A phenylalanine near the end of the target's chain offers an aromatic ring to this binding site, beside a proline-rich patch and a strand with free backbone hydrogen-bonding groups. The target is a cupin type-2 domain-containing protein from Maribacter, and its partner is an 83-residue minibinder. All structures and binding effects here come from computation, with nothing measured in the lab.

Target sequence: MEVLNKPELMHLQIGDSMKILQVAGSAGMRIPHHYCSHEAVIVVNEGLAVLTMPDSEQLLGAGDSFVIPAKKEHTLKIKKDFKALAIMAVDSEINFI

Starting binder: SEEDELKAGLVRSALSSVKGLSPDKQFLIISEFLKYGDFFKREVGSEKYEELRRAADRFAASKSPADREEMMKVNEEVIEILQ

Backbone model:
Amino acid sequence: MEVLNKPELMHLQIGDSMKILQVAGSAGMRIPHHYCSHEAVIVVNEGLAVLTMPDSEQLLGAGDSFVIPAKKEHTLKIKKDFKALAIMAVDSEINFI
Amino acid sequence: SEEDELKAGLVRSALSSVKGLSPDKQFLIISEFLKYGDFFKREVGSEKYEELRRAADRFAASKSPADREEMMKVNEEVIEILQ
């Protein structure tokens, strides 16, 4: 049986109105097409990833921050071993497409 | 499919990360992923998934303290499986 390396989505803290998730993965991994019901702030701690939306691409590296609009479809492709925080409303939900 | 396996892995990661949170916060996160039944069942089995689903639905309809307590009990059982 082979164990495949997969990206991780981990809940770090759940507050009264906001929650903090960690997105992590190795080069070559990806988060498939999805959107979140609410805005999400991405703050990159290390690595490099490409955030692809229908009309644009955003390169996200260590120290970068970006606000992903609510209900906007996107993918995340990891180029260098990546760790980022995703900060959003506590009732925000991920929707895979 | 390969896409489905990526989704399943992300759901598993998210559900597994609730360990150590308070019971109410654990259920908040677990309830988000109840809509991904096929992936959820891979982690806890069909029987436990349906038990949690029914308990959550009953509480959502009644809002009674008894239904909430039952839902939280089933949630604890789900957490034990996910550990």
């Amino acid at each position: 049986m082979e164990v495949l390396n997969k990206p991780e989505l981990m809940h770090l803290q759940i507050g009264d109105s906001m929650k903090i998730l960690q997105v992590a993965g190795s080069a070559g991994m990806r988060i498939p097409h999805h959107y979140c019901s609410h805005e999400a702030v991405i703050v990159v701690n290390e690595g490099l990833a490409v955030l692809t939306m229908p009309d644009s691409e955003q390169l996200l590296g260590a120290g970068d921050s970006f606000v992903i609009p609510a209900k906007k479809e996107h993918t995340l492709k990891i180029k260098k071993d990546f760790k980022a925080l995703a900060i959003m409303a506590v009732d925000s939900e991920i929707n895979f497409i | 499919s390969e896409e489905d396996e990526l989704k399943a892995g992300l759901v598993r990661s998210a559900l597994s990360s609730v360990k150590g949170l308070s019971p109410d916060k654990q259920f908040l996160i677990i309830s988000e992923f109840l809509k991904y039944g096929d992936f959820f069942k891979r982690e806890v089995g069909s029987e436990k998934y349906e038990e949690l689903r029914r308990a959550a639905d009953r509480f959502a309809a009644s809002k009674s303290p008894a239904d909430r307590e039952e839902m939280m009990k089933v949630n604890e059982e789900v957490i034990e499986i996910l550990q």

The binder's first helix runs from the target's Arg30 and Pro32, past that phenylalanine, Phe96, and along the strand carrying Leu9 and His11. Its second helix and the following loop meet the target's Ile14, Lys19 and Glu93 through Phe96. Every change is to the binder, and the starting design is the first running best.

## Mutant 1: L28W

Applied to the running best, L28W is predicted to strongly disfavor binding. Leu28, in the second helix, only grazes the target's Val90, and the tryptophan mutant cannot be placed reliably. There may be too little room for so large a ring.

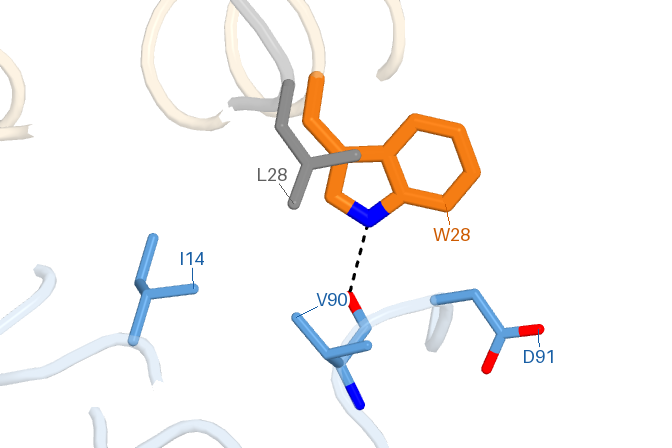
L28W near target Ile14, Val90 and Asp91, with the old side chain in gray, the new one in orange and target residues in blue. Here and below, any dashes link polar atoms that lie close in one sampled model; the description keeps to bonds found in a majority of the models.

## Mutant 2: L6R

Following L6R, the binder is expected to bind much more weakly. Leu6, in the first helix, rests against the target's Arg30 and Pro32. The mutant's pose is uncertain, but replacing hydrophobic packing with a positive charge beside an arginine is a plausible cost.

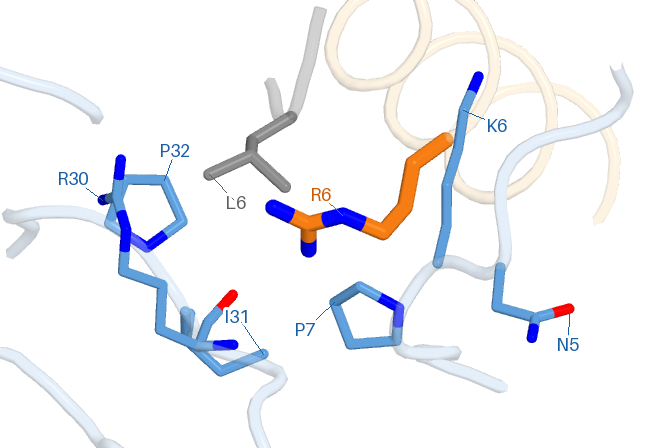
L6R laid onto the earlier pose, with target residues including Pro7, Arg30 and Pro32.

## Mutant 3: E32Y

Relative to the running best, E32Y makes a poorer predicted binder. Glu32, in the second helix, forms a salt bridge with the target's Lys19, lies against Glu93 and hydrogen-bonds to the Ile94 backbone. Tyrosine yields no trustworthy pose and may fit this polar spot badly.

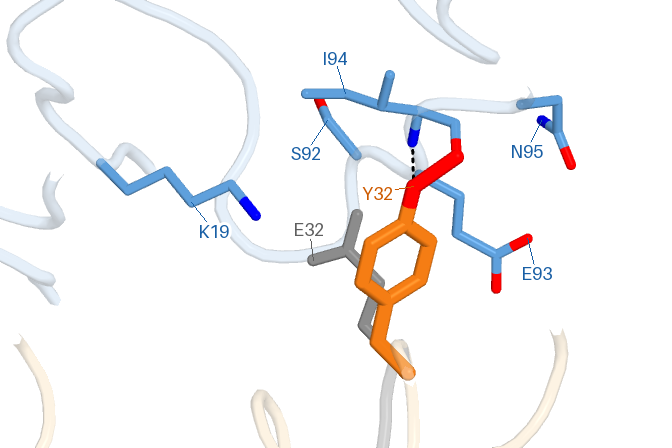
E32Y beside target Lys19 and Ser92 through Asn95.

## Mutant 4: L21F

L21F favors binding in the prediction. Leu21, in the loop between the helices, touches only the target's Ile14, whereas phenylalanine lies along His11, Leu12, Gln13 and Ile14. The flat ring probably helps by covering more of the strand. This mutant becomes the running best.

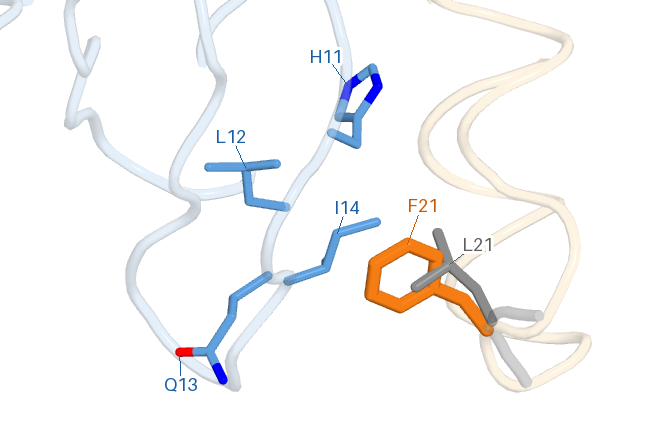
L21F beside target His11 through Ile14.

## Mutant 5: E32Y

Following E32Y, now with Phe21 in place, modelled binding is much weaker. Tyrosine gives up glutamate's salt bridge and backbone hydrogen bond and merely brushes the target's Lys19, Val90 and Ser92. The binder's Phe33 and Lys35 also lose their hold on target Ile94, suggesting that the disruption spreads to neighbors.

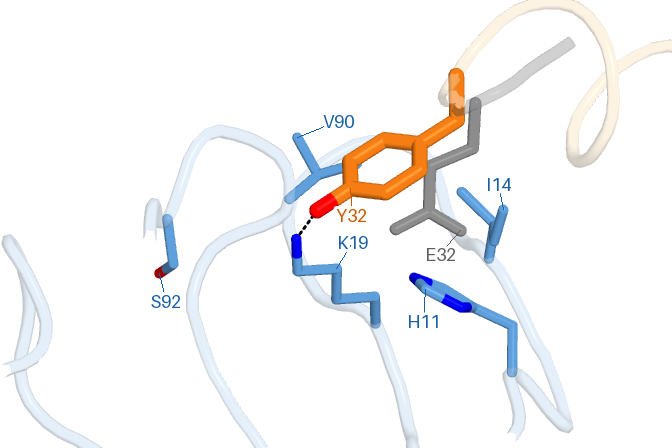
E32Y with the old binder laid onto the new pose, near target Lys19, Val90 and Ser92.

## Mutant 6: K35S

Relative to the running best, K35S makes a far poorer predicted binder. Lys35, in the loop after the second helix, pairs with the target's Glu93 and hydrogen-bonds to Asn95 and the Ile94 backbone. Serine, short and uncharged, keeps no stable contact, and new contacts elsewhere apparently cannot compensate.

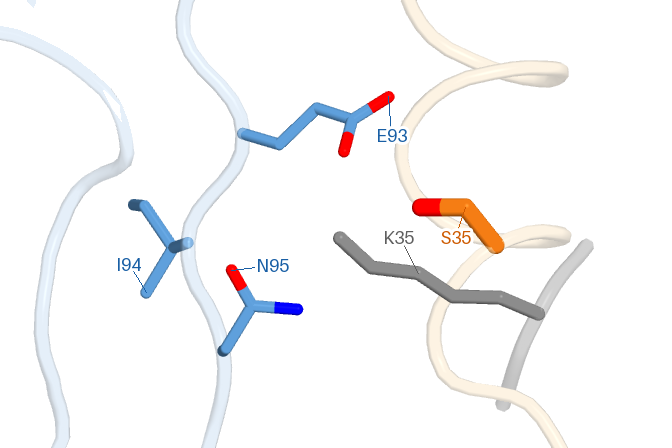
K35S beside target Glu93, Ile94 and Asn95.

## Mutant 7: E32Q

Applied to the running best, E32Q strongly favors computed binding. Glutamine turns the salt bridge with the target's Lys19 into a hydrogen bond, still rests on Glu93, and bonds to the backbone of Val90 instead of Ile94. The likely benefit is removing a negative charge beside Glu93 while preserving size and polarity. E32Q is carried forward with L21F.

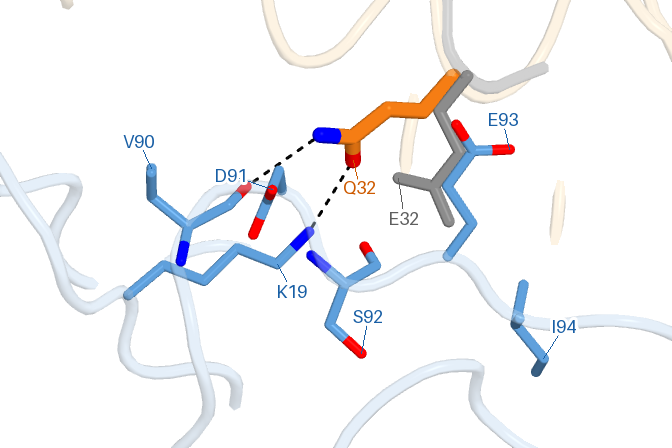
E32Q among target Lys19 and Val90 through Ile94.

## Mutant 8: Y36Q

Following Y36Q, the binder is predicted to bind about as strongly as before. Loop residue Tyr36 leans on the target's Phe96 and hydrogen-bonds to the backbones of Ile94 and Phe96. Glutamine keeps only the Ile94 bond, though new packing, including binder Val11 on Phe96, may offset the loss. The running best keeps tyrosine.

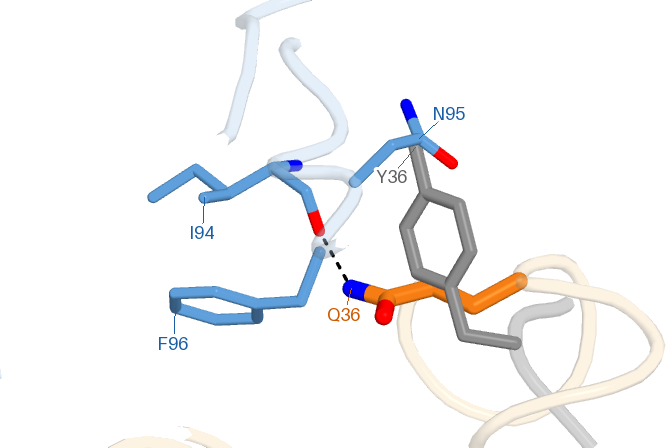
Y36Q with the old binder laid onto the new pose, beside target Ile94, Asn95 and Phe96.

## Mutant 9: L10Q

L10Q makes a much poorer binder in the prediction. Leu10, in the first helix, nestles among the target's Pro7, Glu8, Ile31, Pro32 and Phe96. Glutamine retains Pro32 and Phe96 and picks up Leu9, but leaves the rest. Its polar amide is probably costly to bury in this largely hydrophobic patch.

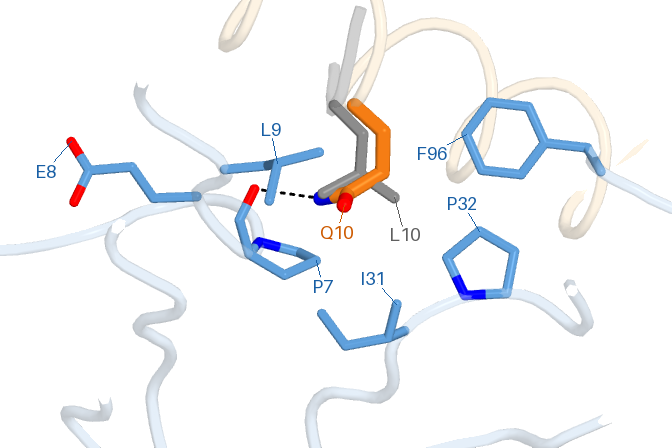
L10Q among target residues including Pro7, Ile31, Pro32 and Phe96.

## Mutant 10: E3W

Applied to the running best, E3W disfavors modelled binding. Glu3, early in the first helix, only skims the target's Arg30 and Pro32 in this design. Tryptophan packs against both, but binder Leu6 loses Arg30 and binder Glu5 loses its salt bridge to target Lys6. The ring may displace more than it adds.

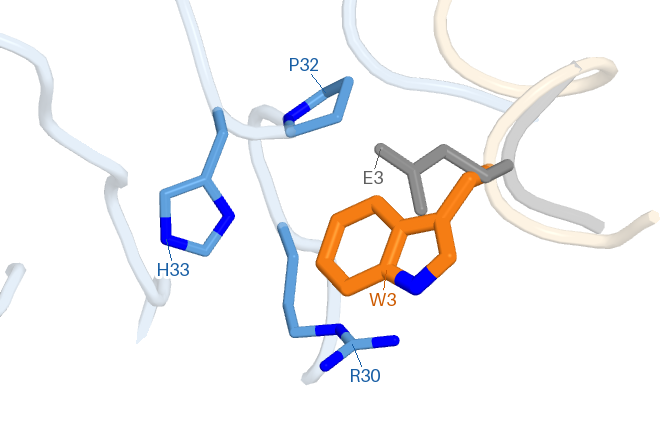
E3W beside target Arg30, Pro32 and His33.

## Mutant 11: I29E

Following I29E, binding is expected to be far weaker. Ile29, in the second helix, sits against the target's His11 and Ile14. Glutamate keeps both, adding a hydrogen bond to His11 and a salt bridge to Lys19. The cost of partly burying a charge may outweigh these, and the binder's Phe33 and Lys35 also lose contact with target Ile94.

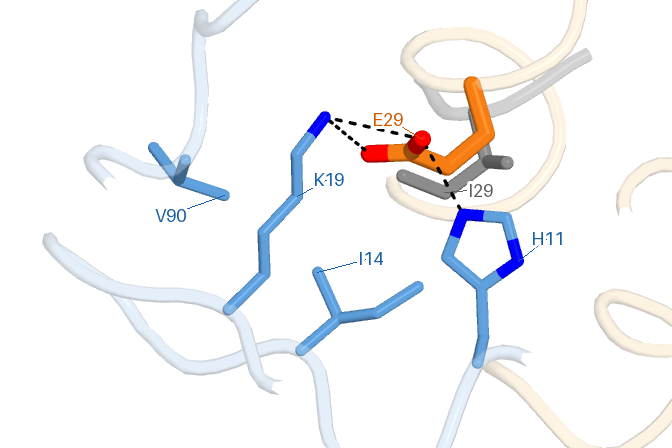
I29E among target His11, Ile14, Lys19 and Val90.

## Mutant 12: F21W

Relative to the running best, F21W makes a much poorer predicted binder. Tryptophan still covers the target's Leu12 through Ile14 but loses phenylalanine's contact with His11, and distant contacts with target Val90 and Ile94 slip too. The larger ring may change how the binder seats.

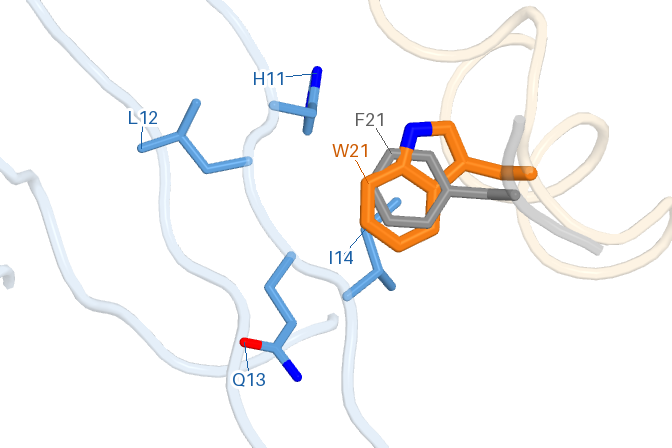
F21W beside target His11 through Ile14.

## Mutant 13: F21Y

F21Y is computed to disfavor binding. Tyrosine hydrogen-bonds to the backbone of the target's His11, Leu12 and Gln13, but keeps phenylalanine's packing only at Gln13 and Ile14. Taken with leucine and tryptophan, this suggests that nonpolar coverage of the whole stretch matters most, so Phe21 stays.

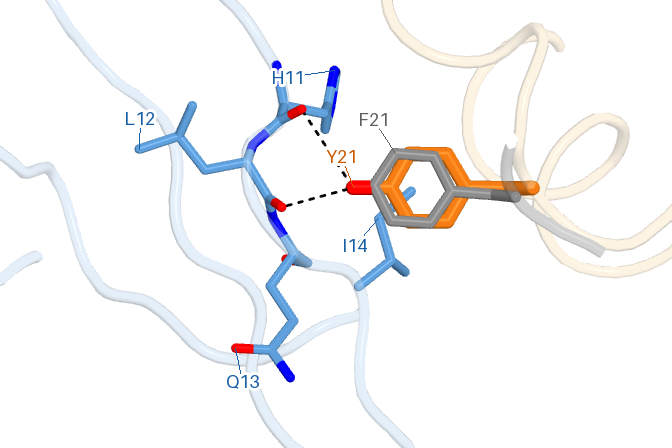
F21Y beside target His11 through Ile14.

## Mutant 14: S17A

Following S17A, predicted binding is much weaker. Ser17, in the first helix, touches the target's Met10 and His11 and hydrogen-bonds to both the backbone and side chain of His11. Alanine holds no lasting contact, and the binder shifts position. The serine hydroxyl appears to keep the helix aligned with the strand.

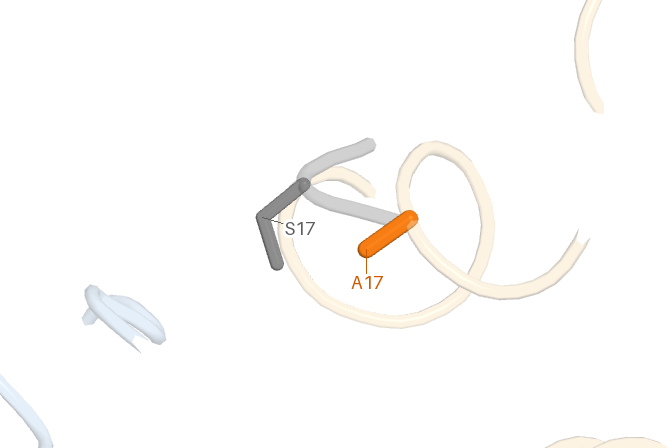
S17A with the old binder laid onto the new pose and no target residue near enough to draw.

## Mutant 15: L6P

Relative to the running best, L6P makes a poorer modelled binder. Leucine contacts the target's Pro7, Arg30 and Pro32, while proline reaches Lys6 and Pro32. Proline lacks the backbone NH that a helix uses, and some distortion might explain why binder Ser17 also loses a hydrogen bond to target His11.

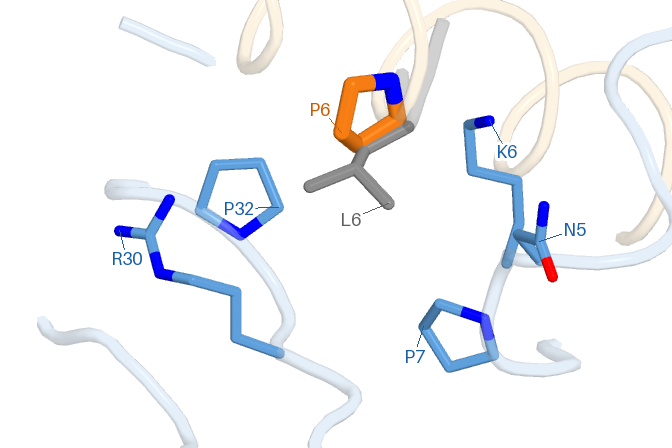
L6P among target residues including Lys6, Pro7, Arg30 and Pro32.

## Mutant 16: Q32W

Applied to the running best, Q32W is predicted to strongly disfavor binding. Glutamine's hydrogen bonds to the target's Lys19 and Val90 give way to packing against Leu9 and Ile94, and the first helix loses bonds to target His11. As with tyrosine, a bulky aromatic seems a poor substitute for a slim polar side chain.

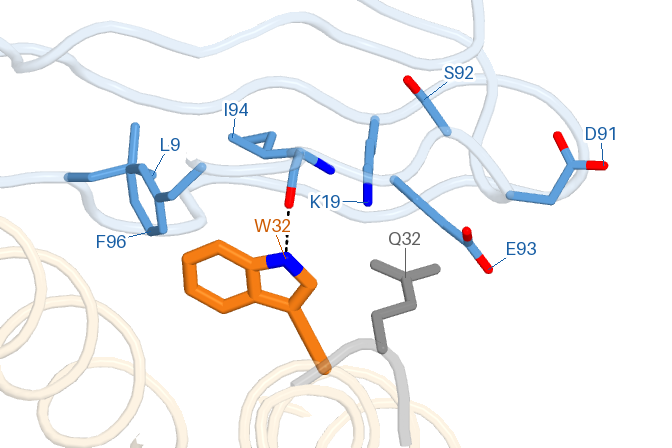
Q32W among target residues including Leu9, Lys19, Glu93 and Ile94.

## Mutant 17: K7A

Following K7A, the binder is expected to bind more strongly. Both lysine and alanine at this first-helix position touch the target's Phe96. With alanine, binder Val11 also reaches that ring and binder Ala14 settles against target Leu9, although some other contacts lapse. A smaller side chain may let the helix sit more snugly. K7A joins L21F and E32Q in the running best.

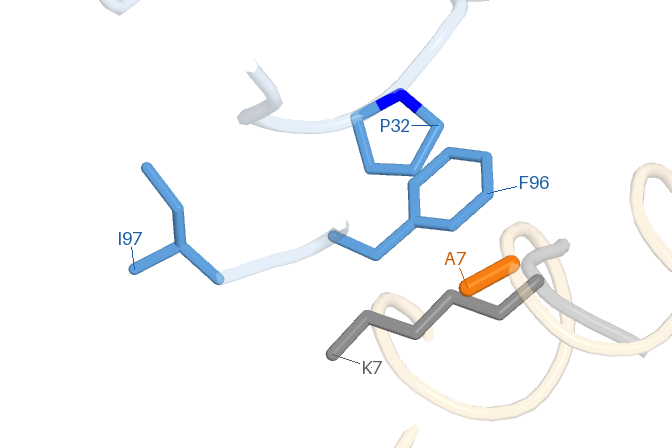
K7A beside target Pro32, Phe96 and Ile97.

## Mutant 18: A14G

A14G makes a far poorer predicted binder than the running best. Glycine keeps Ala14's backbone hydrogen bonds to the target's Leu9 and His11 but loses its packing against Leu9. That small difference hardly explains so large an effect, though glycine's flexibility may also destabilize the first helix.

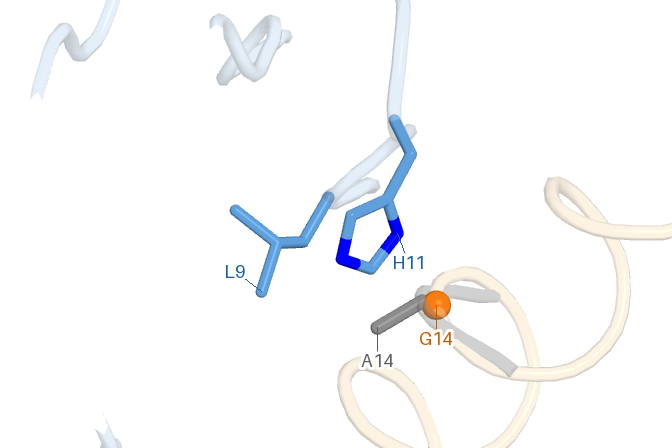
A14G beside target Leu9 and His11.

## Mutant 19: A7M

Applied to the running best, A7M disfavors computed binding. Methionine touches the target's Phe96 as alanine does, but binder Val11 loses that ring and binder Leu10 loses target Pro32. Like lysine, a long side chain here seems to get in its neighbors' way.

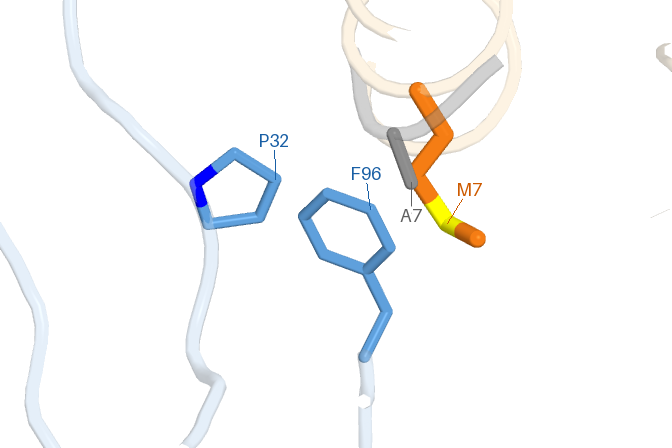
A7M beside target Pro32 and Phe96.

## What this target wants

The best design overall carries K7A, L21F and E32Q. It is predicted to bind far better than the starting design, with a confidently modelled interface.

Final binder: SEEDELAAGLVRSALSSVKGFSPDKQFLIISQFLKYGDFFKREVGSEKYEELRRAADRFAASKSPADREEMMKVNEEVIEILQ

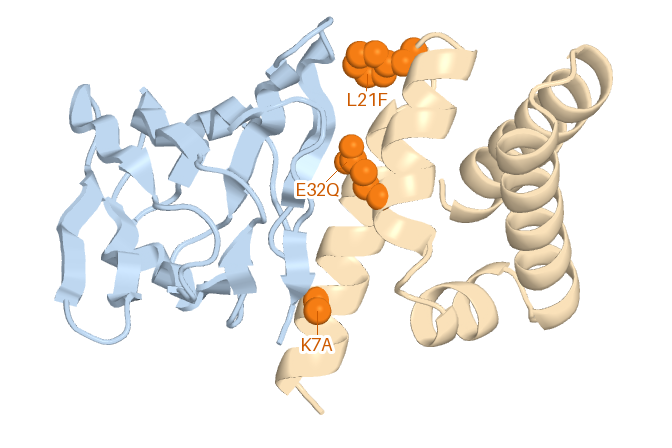
The final complex, with the target in pale blue, the binder in pale orange and the K7A, L21F and E32Q side chains as orange spheres.

Along the binder's first helix, the predictions favor leucines at positions 6 and 10 against the patch around the target's Pro7 and Pro32. They prefer small alanines at 7 and 14, facing target Phe96 and Leu9, and a serine at 17 to hydrogen-bond with target His11. The target's strand from His11 to Ile14 is best served by nonpolar partners: phenylalanine at binder position 21 and isoleucine at 29.

Around the target's Lys19 and Glu93, the predictions favor polar side chains, with neutral glutamine at binder position 32 and a long, positive lysine at 35. Position 36 accepts either tyrosine or glutamine, both of which bond to the target's backbone.

The predictions argue against tryptophan at binder positions 3, 21 and 28, tyrosine at 21, large aromatics at 32 and long side chains at 7. They also disfavor polar or charged replacements at 6, 10 and 29, and helix-weakening residues at 6 and 14. Extra hydrogen bonds or added bulk do not by themselves improve predicted binding: the favored side chains match their patch in size and polarity and leave their neighbors room to reach the target.